# Side-chain replacements in a minibinder against a Nocardia EFTu-like domain protein

The target is a translation elongation factor EFTu-like domain-containing protein from Nocardia.

Target sequence, possibly a single domain: MTEVNFTVTDVFDIQTRDGLLVAGQLVSGEITAGDVLRNATTGKPVTVLGVEFHSSREPGRFTLIIDRRDHAHIQVGQHLEGPR

Starting binder sequence: NFLAGGKPVKLNKHRAEVLLNFVVKDAFGGKLSERFYKRLITDRKFLKEFIKFSEKYLRERGLNVEIPVKHAREVARDFYEALFIDQ

Predicted structure:
Amino acid sequence: MTEVNFTVTDVFDIQTRDGLLVAGQLVSGEITAGDVLRNATTGKPVTVLGVEFHSSREPGRFTLIIDRRDHAHIQVGQHLEGPR
Amino acid sequence: NFLAGGKPVKLNKHRAEVLLNFVVKDAFGGKLSERFYKRLITDRKFLKEFIKFSEKYLRERGLNVEIPVKHAREVARDFYEALFIDQ
């Protein structure tokens, strides 16, 4: 029910992987693999292939695996939002 | 700066955590033993060898980074606690 809001802090382009690592802060909502988010500034789609958790020391810090085809739709400092 | 063609970018703790998690999952299948993590925390030579491996692994995949020893040790401790203590 809660709208997704995720602030992008880092984008890592790993050459041998199909996905893009996008680190950031989940401000609200929940993100699940298969979700299609949008760039809040441009409206462009951002497809979530996976979600990785690291540690409980920084609550809300997640790394998303994003479809590489959406690389141009994401920049550090931007917000991703949904509906799904 | 993770761009090719520059000097290695020295990682802060957060970025070290993200990228070391990637290495653990991608190179080791996400399954490093409790003993492996304890050794990263307690054995400086082993930690430095893991850092060199991780930096090379990331560089081969387009990320030219330097992982400070202090951040790598803190990240190893955080992973250990999250995987084996806080469960």

All structures and outcomes here are computational predictions, and none has been confirmed by experiment.

## Step 1: K13D and H14D

The takeaway for K13D with H14D is that predicted binding holds steady. In the binder's first helix, Lys13 has no stable partner, whereas Asp13 forms a salt bridge with target Arg57. Next door, Asp14 still rests against target Arg61, but it loses the hydrogen bond that His14 makes there and brings a negative charge near target Glu58. The gain and the costs may cancel. The starting design remains the incumbent, the best design so far.

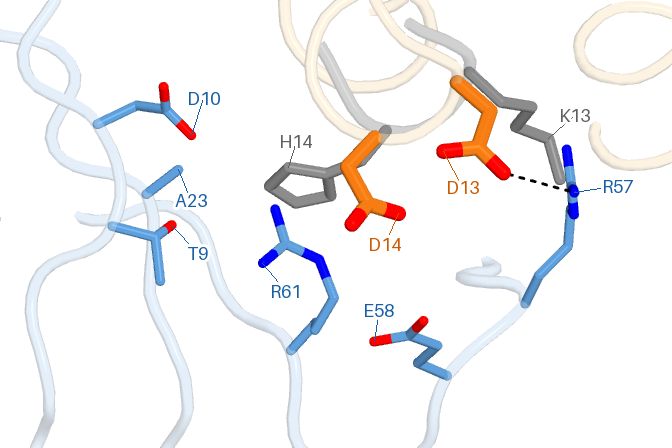
H14D and K13D near target Asp10, Arg57, Glu58 and Arg61, with old side chains in gray, new ones in orange and target residues in blue. Here and below, any dashes link polar atoms that lie close in one sampled model; the discussion ignores those that don't recur across predictions.

## Step 2: K13E, E17L and L19F

The K13E, E17L and L19F variant is dropped, as it is predicted to bind far worse. In the incumbent's first helix, Glu17 lies against target His54 and Leu19 against target Phe12. The variant cannot be placed reliably on the target, so its contacts offer no explanation. Losing a polar group beside His54 or crowding Phe12 is plausible, but neither effect is isolated.

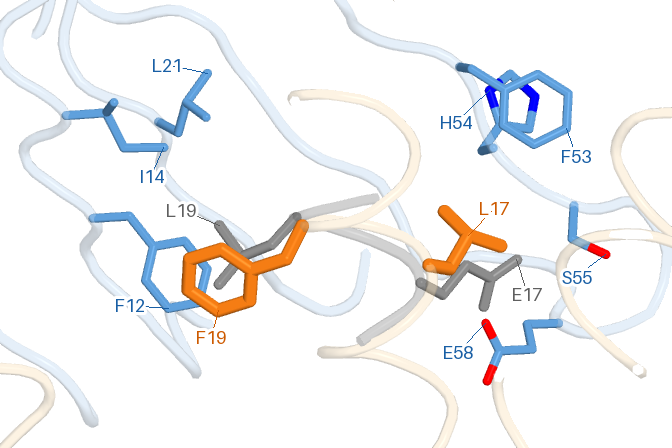
E17L and L19F, shown with target Phe12, Ile14, His54 and Glu58.

## Step 3: K25Y, L63V and A82N

Where K25Y, L63V and A82N are made, the binder's predicted affinity slips. Leu63, on the binder's strand, touches target Phe12 and Ile14, while the shorter Val63 reaches only Ile14. Binder Phe2 also loses Phe12. Tyr25 gives up the lysine's faint contact with target Glu52, and Asn82 settles against target Ser55. Thinner hydrophobic packing may be responsible, and the incumbent stays.

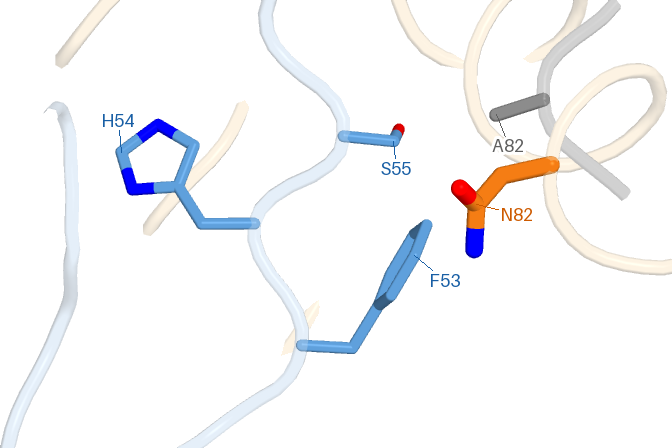
A82N beside target Phe53, His54 and Ser55.

## Step 4: L63A

For L63A, the finding is that modelled binding deteriorates. Alanine only grazes target Ile14 and leaves target Phe12 altogether. Its methyl group appears too small to span the two hydrophobic side chains that leucine covers, and the replacement is discarded.

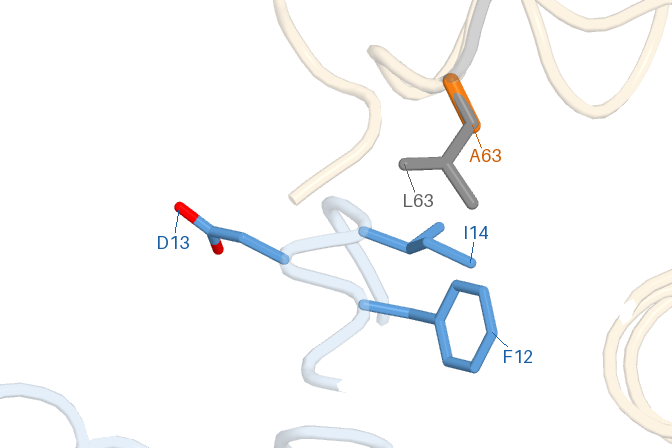
L63A opposite target Phe12, Asp13 and Ile14.

## Step 5: L63V

The L63V variant is set aside, with weaker binding predicted. Valine keeps target Ile14 but misses Phe12, and binder Arg61 loses its own contact with Ile14. This replacement is therefore harmful without its companions from step 3. Since valine is also hydrophobic, the position seems to depend on leucine's reach and shape.

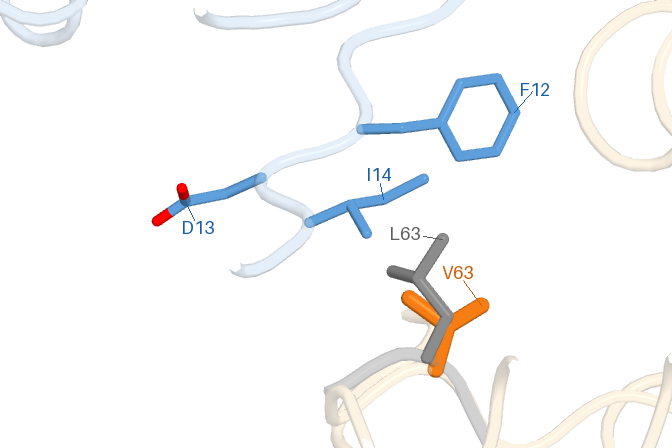
L63V facing target Phe12, Asp13 and Ile14.

## Step 6: L19E, E60S and D78W

With L19E, E60S and D78W in place, computed affinity falls sharply, and no dependable binding arrangement emerges. Glu19 puts a charge where the binder's leucine meets target Phe12, and Trp78 removes the fourth-helix carboxylate that pairs with target Arg57. Either could be costly, whereas binder Glu60 has only a marginal contact with target Gln15 to lose. None of the three is retained.

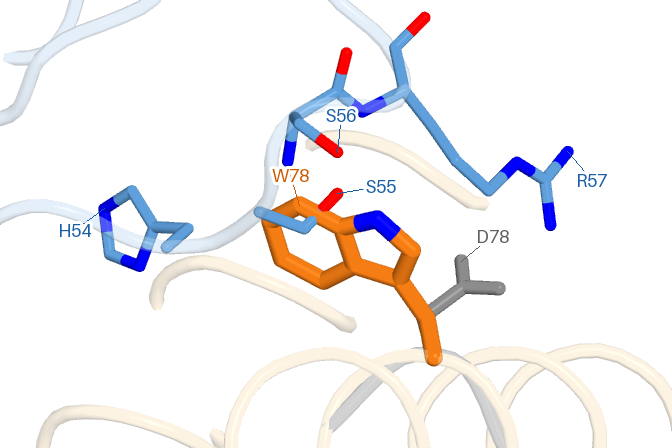
D78W, with the variant superimposed on the earlier design's pose, near target His54, Ser55, Ser56 and Arg57.

## Step 7: D86Y

The result for D86Y is that predicted binding stays about level. Asp86, in a loop at the binder's end, just brushes target Ser56, while Tyr86 lies against target Arg57. Aromatic rings often pair well with arginine, but this contact brings no evident benefit, and the incumbent is unchanged.

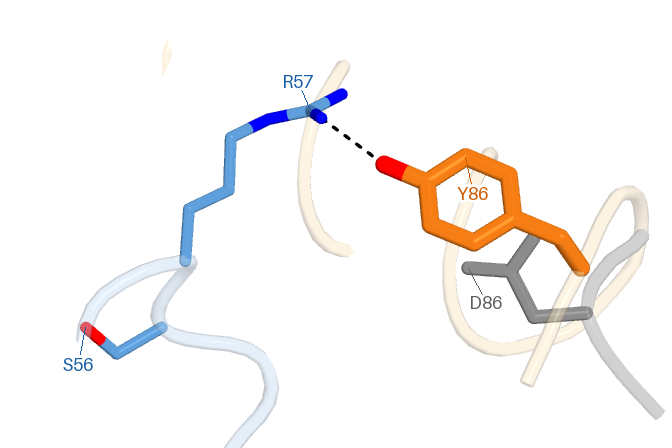
D86Y next to target Ser56 and Arg57.

## Step 8: R61Y and A82S

The R61Y and A82S variant is rejected, as it is expected to bind worse. In the binder's third helix, Tyr61 preserves the arginine's packing against target Ile14 and Thr16 but loses its hydrogen bonds to Thr16 and the Gln15 backbone. Binder Asn21 also loses its bond to target Glu52. Ser82 gains a hydrogen bond to the target Ser56 backbone, and further contacts appear at target Asp10 and Arg57. These apparently fail to compensate, though neither replacement can be blamed alone.

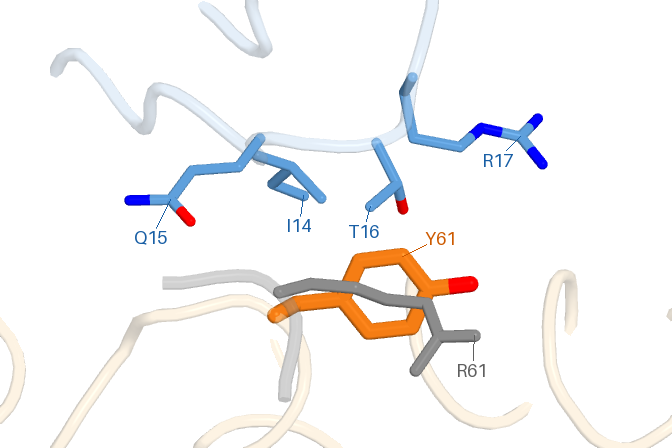
R61Y alongside target Ile14, Gln15, Thr16 and Arg17.

## Step 9: H14R, S54A and A76F

Where H14R, S54A and A76F are made, predicted affinity climbs. The contacts do not explain why. Binder Arg14 remains against target Arg61 but trades histidine's hydrogen bond for a close approach of like charges, and the bond from binder Asn21 to target Glu52 disappears. Binder positions 54 and 76, in the third and fourth helices, have no stable target contact before or after, so any effect of theirs may act through the fold. All three replacements enter the new incumbent.

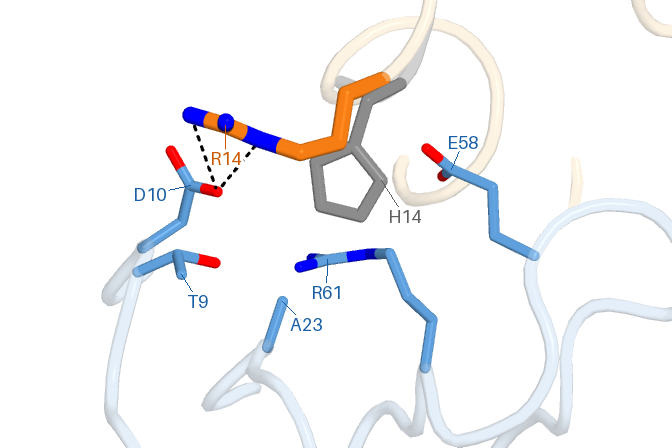
H14R among target Asp10, Glu58 and Arg61.

## Step 10: F79W

The takeaway for F79W is that modelled binding improves. Phe79, in the binder's fourth helix, leans on target Phe53, whereas Trp79 hydrogen-bonds to the backbone of target His54. Tryptophan's ring offers an NH donor that phenylalanine lacks, which probably underlies the gain. Binder Glu17 also picks up target Ser55, and binder Val18 reaches target Ala23. F79W is carried forward.

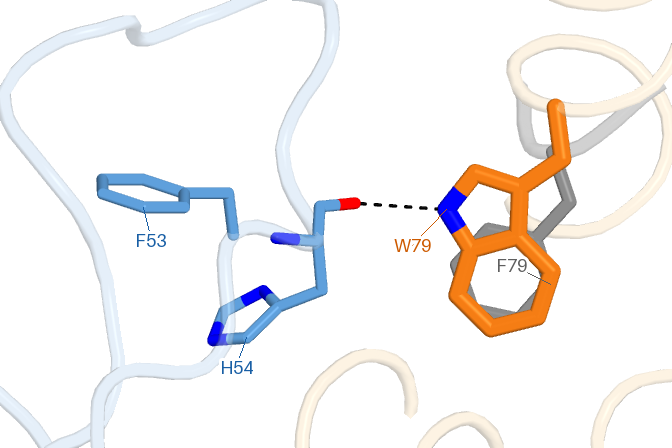
F79W beside target Phe53 and His54.

## Step 11: F22E and E60H

The F22E and E60H variant is dropped, with far weaker binding predicted and no trustworthy placement on the target. In the incumbent, first-helix Phe22 covers target Ile14 and Leu21, while Glu60 has no lasting contact. Putting a carboxylate against that hydrophobic patch is the likelier cause, although the two replacements are not separated.

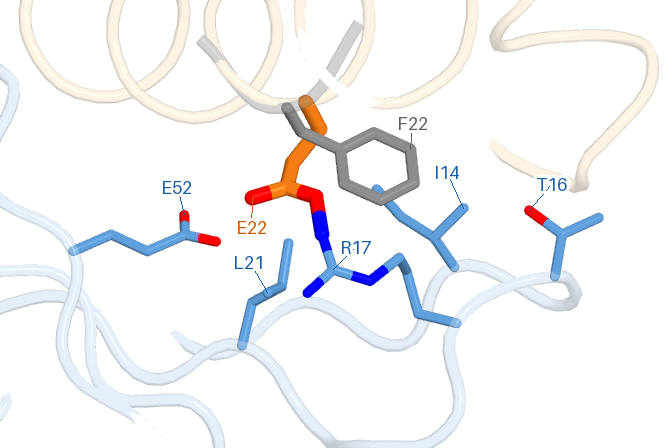
F22E with target Ile14, Thr16, Arg17, Leu21 and Glu52.

## Step 12: R61S

Where R61S is made, computed affinity is roughly preserved. Binder Ser61 loses the packing against target Ile14 but keeps the backbone hydrogen bond to target Gln15, and binder Asp26 and Tyr57 now engage target Arg17. Together with step 8, where that bond is lost, this suggests that backbone pairing may matter more here than the arginine side chain. The incumbent keeps Arg61.

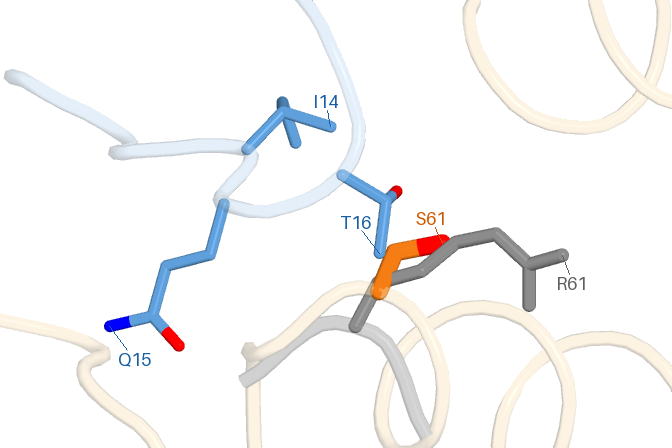
R61S next to target Ile14, Gln15 and Thr16.

## Step 13: L63F

For L63F, the finding is that predicted binding deteriorates severely. Phe63 retains target Phe12 and Ile14 and adds Asp13, while binder Glu17 loses a hydrogen bond to target His54. The local contacts do not account for so large a loss, but the bulky ring may shift how the binder sits. Leucine stays, having outperformed both smaller and larger residues.

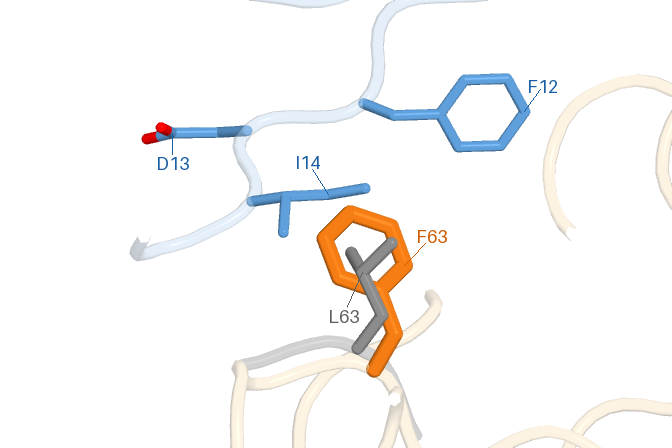
L63F opposite target Phe12, Asp13 and Ile14.

## Step 14: F22M

The F22M variant is discarded, as it is modelled to bind worse. Met22 still meets target Ile14 and Leu21 and adds Arg17, which also forms a salt bridge with binder Asp26. These additions leave the decline unexplained. A rigid aromatic ring may simply fit the patch better than a flexible thioether chain.

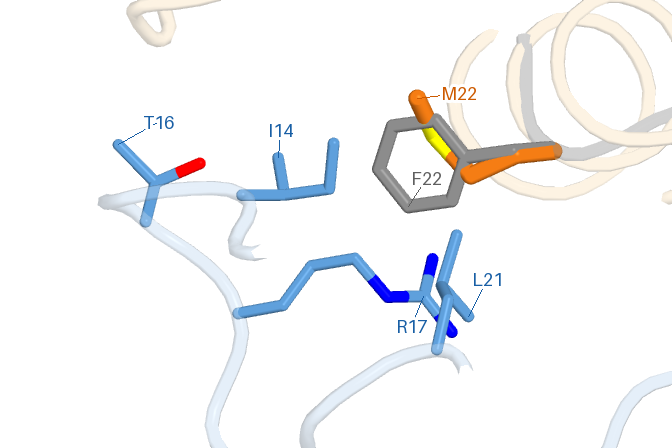
F22M near target Ile14, Thr16, Arg17 and Leu21.

## Step 15: L3N and E49K

With L3N and E49K in place, predicted affinity rises. Asn3, in the binder's opening loop, lightly touches target Asp13, where leucine has no stable contact. Third-helix position 49 lacks a steady partner in either form. Elsewhere, binder Lys25 gains packing against target Glu52, and binder Val18 loses target Ala23. The benefit may be indirect and cannot be assigned to either replacement. Both join the incumbent.

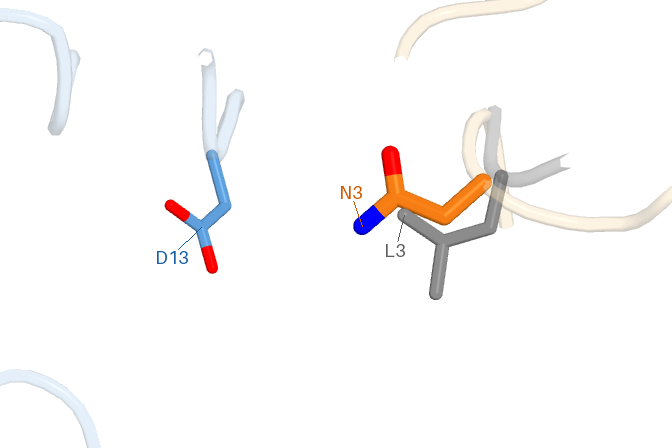
L3N near target Asp13.

## Step 16: V18Y

The result for V18Y is that computed binding worsens greatly. Val18, in the binder's first helix, nestles among target Phe12, His54 and Thr63. Tyrosine loses Thr63, extends to target Asp10 and Ala23, and hydrogen-bonds to target Arg61. Meanwhile, binder Glu17, Asn21 and Leu63 lose contacts with target Ser55, Glu52 and Phe12, respectively. The large ring probably wedges the surfaces apart, and valine is retained.

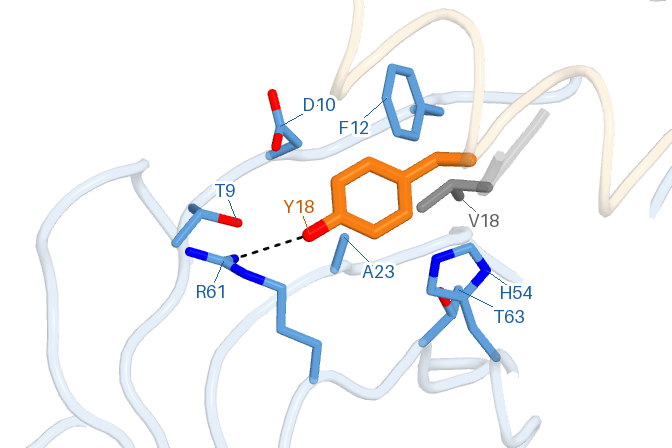
V18Y amid target Asp10, Phe12, Ala23, His54, Arg61 and Thr63.

## Step 17: K56R, D78E and W79F

The K56R, D78E and W79F variant is set aside, with poorer binding expected. Binder Glu78 still touches target Arg57 but forms no salt bridge, despite keeping the charge. Phe79 cannot donate tryptophan's hydrogen bond to the target His54 backbone, and first-helix contacts with target Glu52 and Thr16 also vanish. Binder position 56 has no steady contact either way, making the fourth-helix replacements the likelier causes.

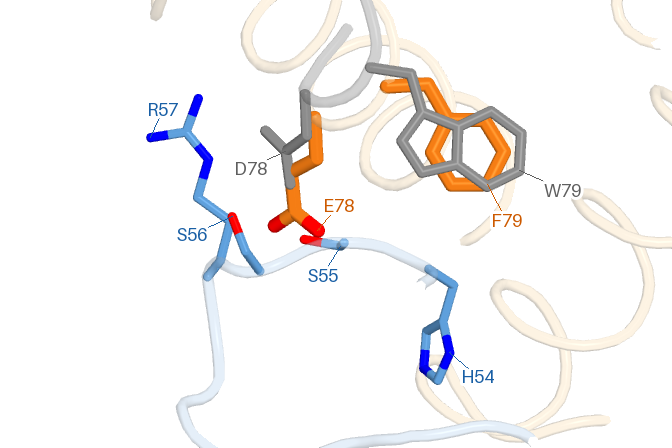
D78E and W79F along target His54, Ser55, Ser56 and Arg57.

## Step 18: K25H and D78N

Where K25H and D78N are made, predicted affinity drops steeply. Binder His25 loses the lysine's salt bridge to target Glu52, and neutral Asn78 scarcely reaches target Arg57, the aspartate's charge partner. Binder Trp79 also loses its hydrogen bond to target His54. Removing charge pairs from separate helices plausibly loosens the whole interface, although each replacement's share is unknown. Neither is kept.

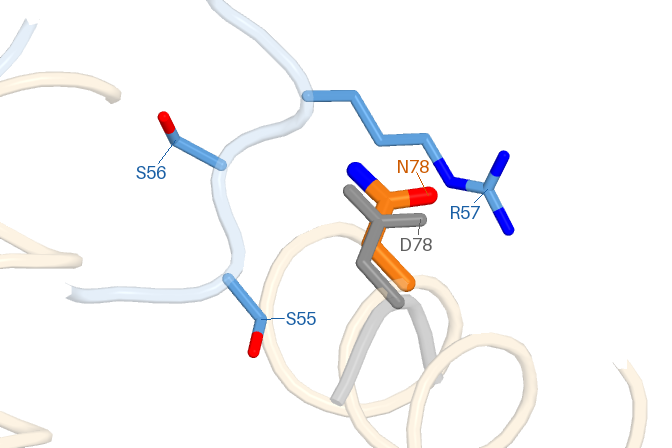
D78N beside target Ser55, Ser56 and Arg57.

## The final design and what the predictions favor

The best design is the incumbent from step 15. It carries L3N, H14R, E49K, S54A, A76F and F79W, and is predicted to bind far better than the start.

Final binder sequence: NFNAGGKPVKLNKRRAEVLLNFVVKDAFGGKLSERFYKRLITDRKFLKKFIKFAEKYLRERGLNVEIPVKHAREVFRDWYEALFIDQ

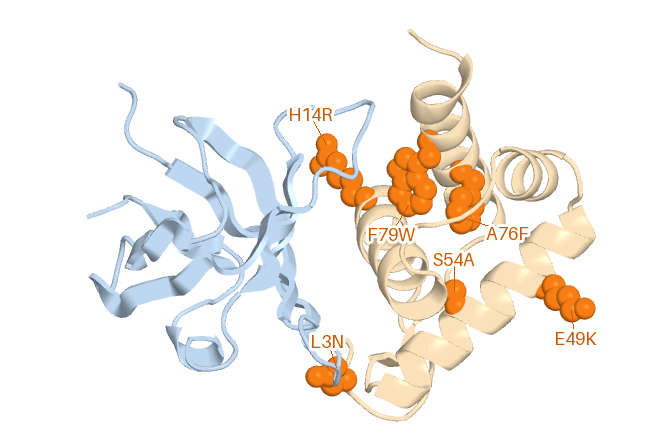
The final complex, with the target in pale blue, the binder in pale orange and side chains that differ from the start as orange spheres.

The predictions favor closely fitted hydrophobic cover over target Phe12, Ile14 and Leu21, supplied by binder Phe2, Val18, Leu19, Phe22 and Leu63. Among the residues tried, position 18 does best with compact valine, position 22 with an aromatic ring and position 63 with leucine.

Around this core, the modelled interface uses complementary charges: binder Arg15 with target Asp10, Lys25 with target Glu52, Arg14 with target Glu58, and Asp78 and Glu81 with target Arg57. Binder Glu17 and Asn21 hydrogen-bond to target His54 and Glu52, respectively. The target's backbone also offers partners, at Gln15 for binder position 61, which tolerates serine, and at His54 for binder Trp79. That tryptophan is the only retained replacement whose benefit is isolated.

The predictions argue against bulky rings at binder positions 18 and 63 and against shortening Leu63. Less directly, they disfavor acidic residues at positions 19 and 22 and disruption of the salt bridges at 25 and 78. Added contacts alone are a poor guide, since several variants gain them while predicted binding weakens.